Mutational analysis of a nanobody against a DUF6471 domain-containing protein

Target, a DUF6471 domain-containing protein from Bacillota: MNIKNEIKSYLAATGITMTELVERLNKDLPEDKKTSVQNLSNKLSRGSLRYDEAHQIAVAIGKRIEWVDNKKDDGQ

Starting nanobody (VHH): QVQLQESGGGLVQAGGSLRLSCAASGRGIFLATMGWYRQAPGKERELVATINRDRSTNYADSVRGRFTIARDNAKNTVYLQMNSLNPEDTAVYYCNAKVPLFGSSGSIDYWGQGTQVTVSS

In silico complex, binder last:
């Protein structure tokens, strides 16, 4: 699985640019707490995106990440 | 922009019970670790209980077994059930939401206005 390609695919599907995503992530934050397009791009390229950061991206583009049960094993 | 509003405080006799509620709103609240803190007169604010997004909990030793924190993610509401209250539980109780920052390892704390709990002997 390639998290960078997956996130870029969702951005393309929703019509949201990297710049717009960063604006949404930064909304209502103090200036010293804001991120940048460069920081986001670097995290995707380096594979250093945290689990909570992936959730924040999902919410910012109108999605959510959930743990769902696999196929039921009790019918084996 | 998270907003928190507590309710349910009041005056109660020792041995009694109260249930505090915290209504939360704002983007990112579903990611937050929620908690209750309290501050008695002349004391520093202290942790009472926290509840993570996965509903795992942590309690201060002084309230373990007597207080229960719960969250209703559908209503964005966090509850603190307080049983077997004693006068030492008298304090202003504050709701807290700790939201992780993007791009750094820190978090940002949001606080409610507080609700007074007074336990008379």
């Amino acid at each position: 699985m390639n998290i960078k390609n997956e996130i870029k695919s969702y951005l393309a599907a929703t019509g949201i640019t990297m710049t717009e995503l960063v604006e949404r992530l930064n909304k209502d934050l103090p200036e010293d707490k804001k991120t940048s397009v460069q920081n986001l791009s670097n995290k995707l390229s380096r594979g250093s995106l945290r689990y909570d950061e992936a959730h924040q991206i999902a919410v910012a583009i109108g999605k959510r990440i959930e743990w769902v049960d696999n196929k039921k094993d009790d019918g084996q | 922009q998270v907003q928190l509003q507590e309710s349910g405080g009041g005056l109660v006799q020792a041995g009694g019970s109260l249930r505090l509620s915290c209504a939360a709103s704002g983007r990112g609240i579903f990611l937050a670790t929620m908690g209750w803190y309290r501050q008695a007169p002349g004391k520093e604010r202290e942790l009472v209980a926290t509840i993570n997004r996965d509903r795992s909990t942590n309690y201060a030793d002084s309230v373990r077994g007597r207080f229960t924190i719960a969250r209703d993610n559908a209503k964005n509401t966090v509850y603190l059930q307080m049983n077997s209250l004693n006068p030492e539980d008298t304090a202003v109780y504050y709701c807290n939401a700790k939201v992780p920052l993007f791009g750094s390892s820190g978090s940002i704390d949001y606080w409610g206005q507080g609700t007074q709990v007074t336990v008379s002997s």

The site was mostly helical, with adjoining loops, and residues were numbered sequentially along each chain. Binder CDR3 residue Phe102 sat among target Leu25, Thr35, Leu40, Leu49, Glu53, Gln56 and Ile57, while the surrounding binder backbone hydrogen-bonded to target Asn39, Arg50, Glu53 and Gln56. In CDR1, Phe30 and Leu31 lay along the target helix bearing His55, Gln56 and Val59.

All structures and binding effects were computed, not measured. Each step introduced binder mutations into the best design so far, termed the reference.

In step 1, modeling suggested that G103S loosened binding relative to the starting design. The backbone of CDR3 Gly103 had hydrogen-bonded to target Asn39 and Glu53, whereas the serine variant could not be docked reliably. A side chain may have crowded this close approach or disfavored the loop conformation. Glycine was kept.

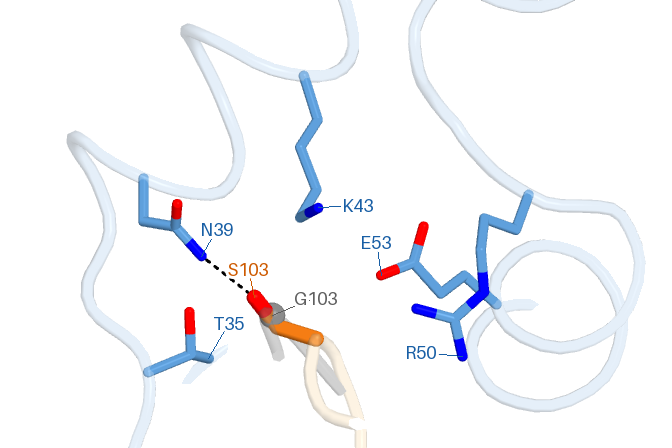
G103S near target Asn39 and Glu53, with the old side chain gray, the new one orange and target residues blue. These views use one predicted model apiece and draw its polar contacts as dashes; the discussion ignores those that don't recur across predictions.

In step 2, G28I/S105D/S107T was expected to strengthen the complex, and it became the reference. In CDR3, Ser105 had only grazed target Arg50, but Asp105 formed a salt bridge with it; Thr107 newly brushed target Lys33. Ile28 in CDR1, like the glycine, made no stable contact. Binder Arg53 engaged target His55, and Leu31 replaced Phe30 against target Val59. Charge pairing was a plausible contributor, although the mutations were not separated here.

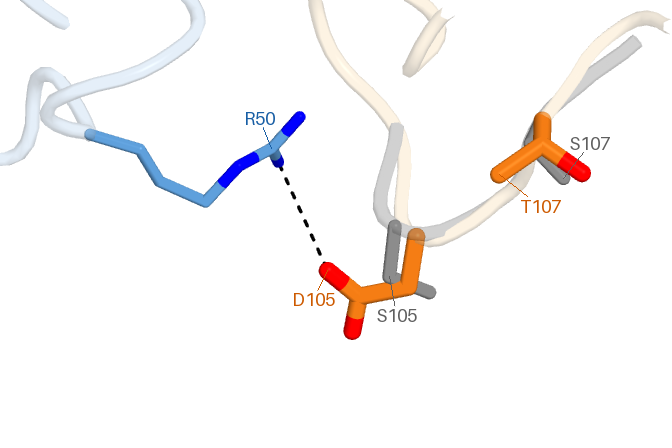
S105D and S107T with target Arg50.

In step 3, the L31Q variant probably bound far worse than the reference. Leu31 had rested against target His55, Gln56 and Val59, and with glutamine no dependable binding mode emerged. An amide, which is costly to remove from water, presumably covered this helical surface less well than a hydrocarbon. Leucine was retained.

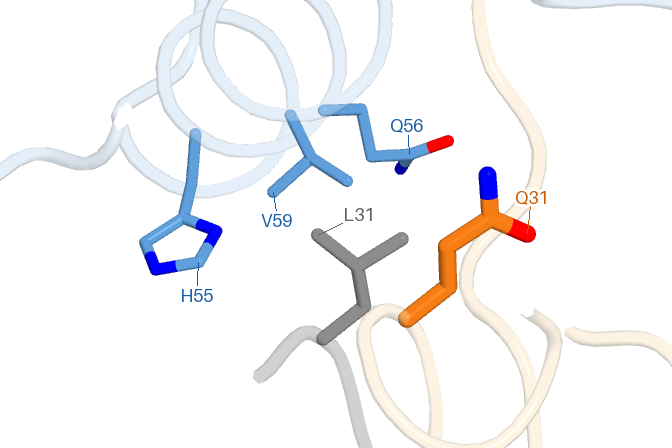
L31Q beside target His55, Gln56 and Val59.

In step 4, upon F30E, the complex was predicted to form about as readily. Phe30 had only skimmed target Val59 and Arg64; glutamate lightly touched these and His55, without forming a salt bridge. A backbone hydrogen bond between binder Gln1 and target Asp28 disappeared. Position 30 appeared peripheral in this design, and the reference stood.

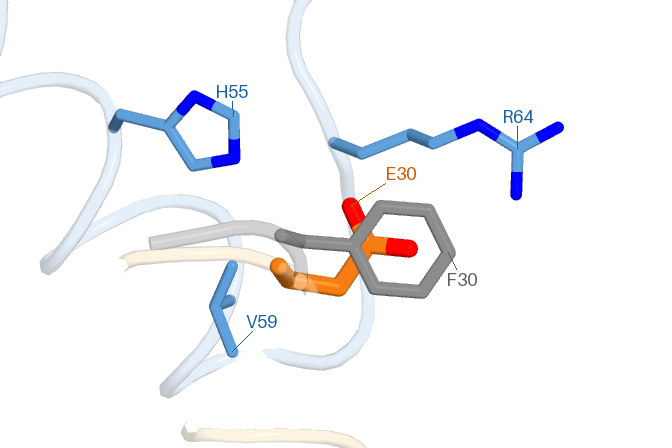
F30E near target His55, Val59 and Arg64.

In step 5, R53S in CDR2 was expected to raise affinity and was carried forward. Arg53 had contacted and hydrogen-bonded to target His55, while serine made no persistent contact. Binder Ile28 now packed against target Gln56 and Val59, and Phe30 against His55. Several contacts lapsed, including binder Leu31 with target Val59 and Phe102 with Lys43. Removing the long arginine may have let CDR1 settle more favorably along the helix.

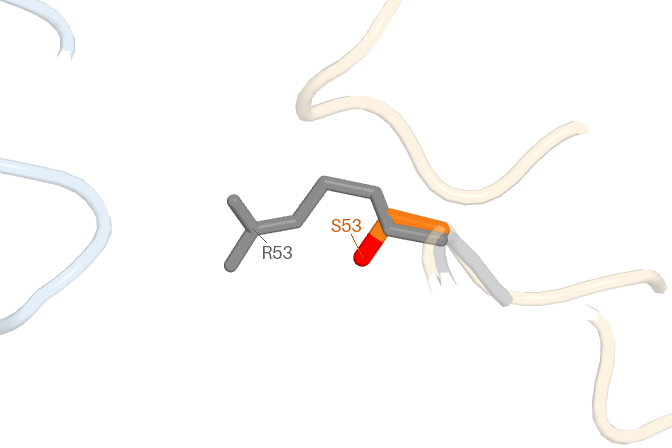
R53S, with the old binder laid onto the new pose and no target residue close enough to draw.

In step 6, F102Y probably impaired binding severely and was rejected. Phe102 had occupied the pocket lined by target Leu25, Leu40, Leu49 and Ile57, and the tyrosine variant had no credible placement. The added hydroxyl likely lacked either room or a hydrogen-bonding partner in these largely nonpolar surroundings.

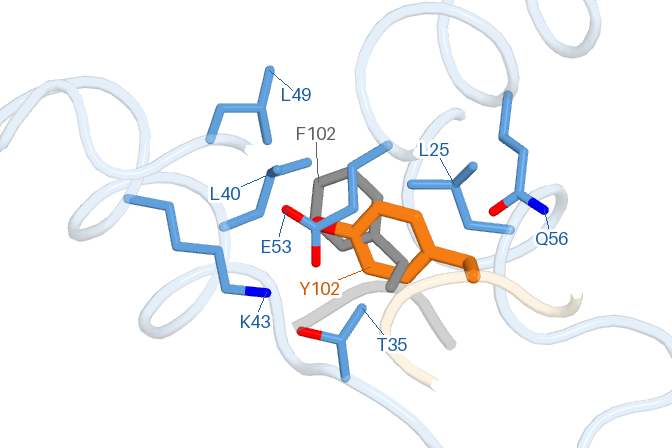
F102Y among target Leu25, Thr35, Leu40, Leu49 and Glu53.

In step 7, the modeled complex indicated that I28G, a return to the starting residue, loosened binding. Glycine could not reproduce the packing of Ile28 against target Gln56 and Val59, and binder Leu31 also lost Gln56. A new hydrogen bond from binder Arg27 to the backbone of target Arg24 apparently did not compensate. Isoleucine stayed.

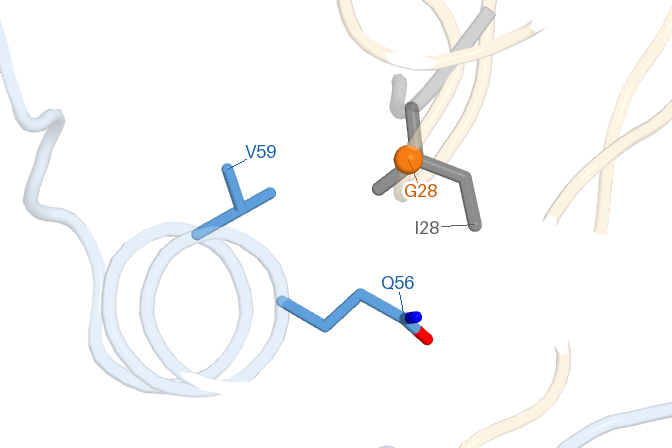
I28G beside target Gln56 and Val59.

In step 8, L31Y was expected to weaken the complex. Leu31 in the reference contacted target Asp52, His55 and Gln56, whereas tyrosine lay against Gln56 and Val59. Binder Ile28 lost those same residues, and Phe30 exchanged target His55 for Arg64. The larger ring seemed to displace its CDR1 neighbors, and it was not adopted.

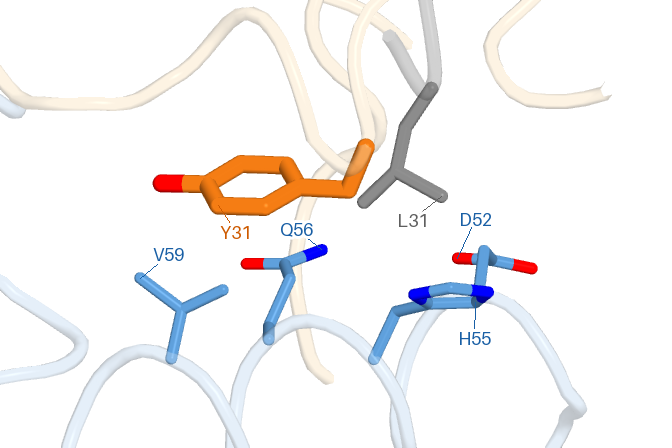
L31Y with target Asp52, His55, Gln56 and Val59.

In step 9, the L31M/P100V/S104T variant probably bound much worse and was discarded. Besides Leu31, it replaced CDR3 Pro100, which packed on target Asp52 and made a backbone hydrogen bond to Gln56, and Ser104, whose backbone bonded to Arg50. No trustworthy complex was obtained. Losing the rigid proline or adding branched side chains could have distorted the loop, but no single mutation could be blamed.

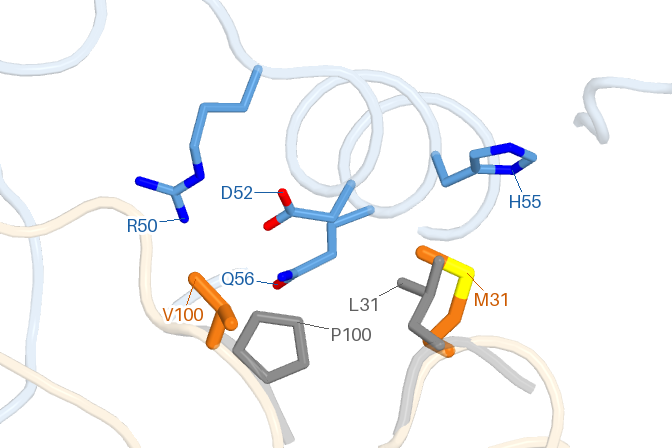
L31M and P100V laid onto the earlier design's pose, near target Arg50, Asp52, His55 and Gln56.

In step 10, upon L31H, the complex was predicted to form less readily. Histidine kept the leucine's contacts with target Asp52 and His55 but traded Gln56 for Tyr51. Binder Ile28 also left Gln56, and Arg27 and Phe30 left Val59. Like tyrosine, this flat, polar ring appeared to disturb the seating of CDR1. The reference was unchanged.

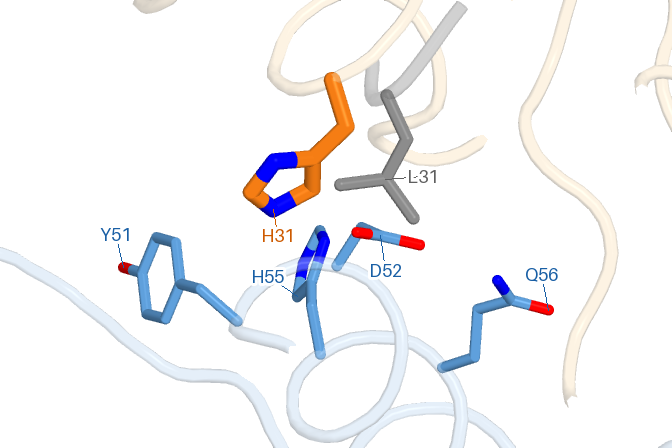
L31H with target Tyr51, Asp52, His55 and Gln56.

In step 11, V99I was expected to lower affinity sharply. Neither side chain at this CDR3 position made a lasting target contact, so direct interactions did not explain the result. Contacts were lost elsewhere, between binder Ile28, Leu31 and Ile108 and target Gln56, Asp52 and Lys33, respectively. The extra bulk may have shifted the loops from within, and valine was kept.

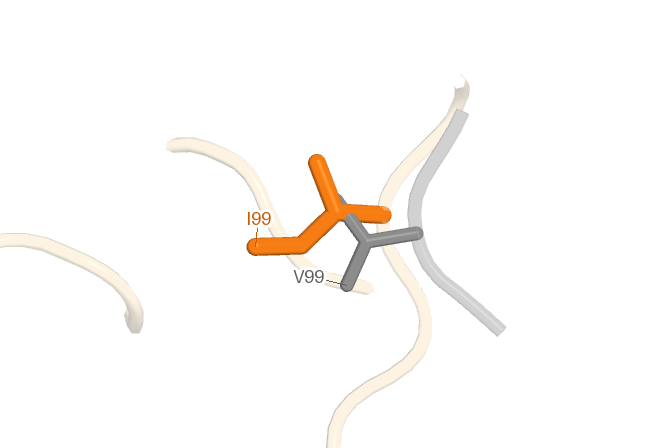
V99I, with no target residue close enough to draw.

In step 12, I28N probably impaired binding. Unlike isoleucine, asparagine did not settle against target Gln56 and Val59, and binder Phe30 lost Val59 as well. Together with the glycine result, this suggested that the patch rewarded a substantial nonpolar surface. The mutation was dropped.

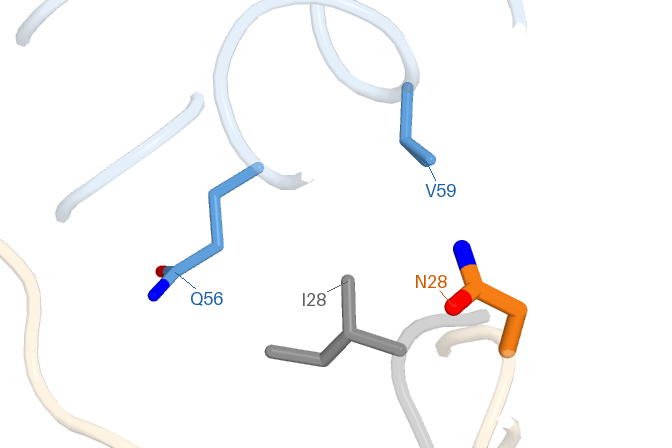
I28N near target Gln56 and Val59.

In step 13, modeling suggested that F102H greatly loosened binding. The phenyl ring had filled the target pocket around Leu40 and Leu49, whereas the histidine variant could not be positioned with confidence. As with tyrosine, aromaticity was apparently insufficient when the ring carried polar groups. Phenylalanine remained.

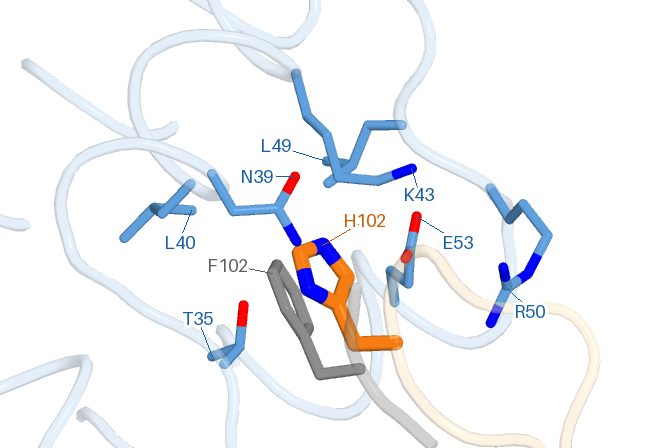
F102H laid onto the earlier design's pose, among target Thr35, Leu40, Leu49 and Glu53.

In step 14, S53Y/S104D/T107Y was expected to weaken the complex substantially and was not retained. Tyr53 reached target Tyr51, which serine had not, and Asp104 preserved the backbone bond to Arg50, but Tyr107 lost the light contact with Lys33. Binder Gly103 lost its hydrogen bond to target Asn39, Arg27 left Val59, and Leu31 left Asp52. The new aromatic contact seemed not to offset these losses, whose individual causes were unresolved.

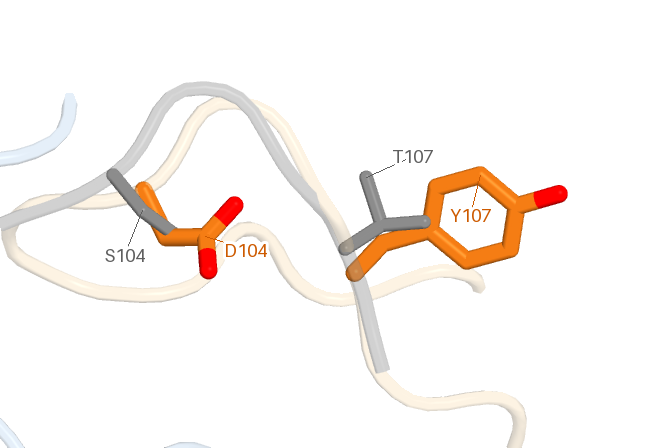
S104D and T107Y, with no target residue close enough to draw.

In step 15, the R27A/L31F/F102P variant probably bound far worse. It replaced Arg27, which lay on target Val59, along with Leu31 on the helix and Phe102 in the pocket, and it gave no reliable binding geometry. Proline could hardly fill the space of a phenyl ring and would constrain the backbone, though the CDR1 mutations may also have contributed. The reference stood.

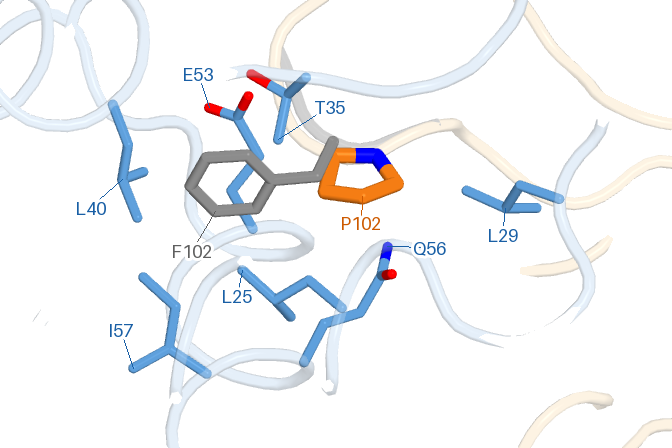
F102P among target Leu25, Leu40, Glu53 and Ile57.

In step 16, upon G103A, the complex was predicted to form much less readily. Alanine preserved the backbone hydrogen bond to target Glu53 but lost that to Asn39. Because serine had also been unfavorable, the loop probably needed the small size or conformational freedom of glycine, which was again kept.

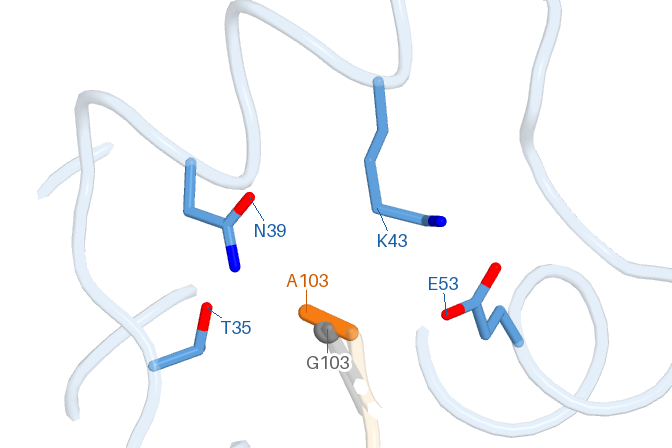
G103A near target Thr35, Asn39, Lys43 and Glu53.

In step 17, I28Y was expected to raise affinity, and it became the reference. Tyrosine maintained the packing against target Gln56 and Val59 and added a hydrogen bond to the Gln56 backbone. Binder Arg27 gained a bond to the backbone of target Arg24, while Ile108 lost target Lys33. The ring plausibly supplied the nonpolar surface that glycine and asparagine lacked, with a polar tip that found a partner.

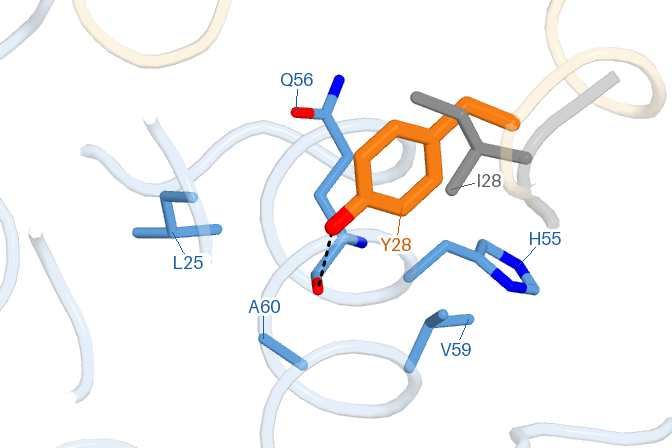
I28Y with target Leu25, His55, Gln56, Val59 and Ala60.

In step 18, R27Q/P100R/Y110F probably impaired binding and was rejected. Gln27 stayed on target Val59 but lost the bond to Arg24. Arg100 kept the backbone bond to target Gln56 and formed a salt bridge with Asp52, yet pressed against the similarly charged Arg50. Phe110 in CDR3 lost the tyrosine's marginal contact with target Leu29. Binder Leu31 also left target Gln56, while Ile108 regained Lys33. Repulsion may have offset the salt bridge, but the effects were not isolated.

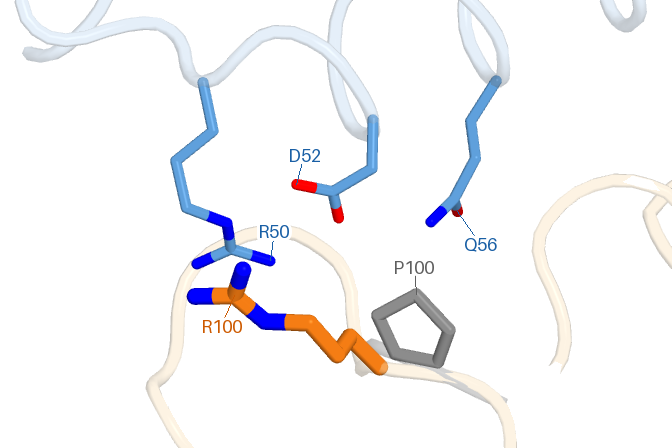
P100R with target Arg50, Asp52 and Gln56.

The best design was that of step 17, which carried G28Y/R53S/S105D/S107T relative to the start. It was predicted to bind far better than the starting nanobody, with moderate confidence in the modeled interface.

Final nanobody: QVQLQESGGGLVQAGGSLRLSCAASGRYIFLATMGWYRQAPGKERELVATINSDRSTNYADSVRGRFTIARDNAKNTVYLQMNSLNPEDTAVYYCNAKVPLFGSDGTIDYWGQGTQVTVSS

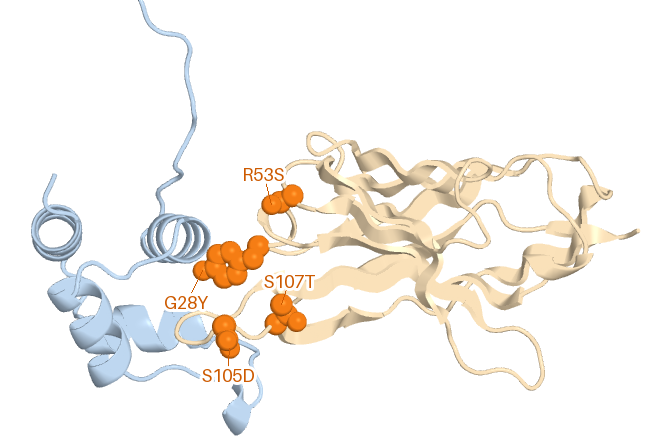
The whole final complex, with the target pale blue, the binder pale orange and side chains differing from the start as orange spheres.

Overall, the predictions favored a nonpolar phenyl ring at binder position 102, seated among target Leu25, Leu40, Leu49 and Ile57. They favored glycine at 103, within a Pro100 to Ser104 segment whose backbone bonded to target Asn39, Arg50, Glu53 and Gln56, and valine over isoleucine at 99. Along the target helix from Asp52 to Val59, they preferred leucine at binder position 31 and a large, mostly nonpolar residue at 28, best of all tyrosine. A small serine was preferred to arginine at 53, and position 30 tolerated glutamate when tested. Asp105 near target Arg50 had weaker support, since it arrived with other mutations and its salt bridge was not among the final contacts. The models argued against polar rings at 102, side chains at 103, amides or rings at 31, small residues at 28 and, more tentatively, a positive charge at 100 beside target Arg50.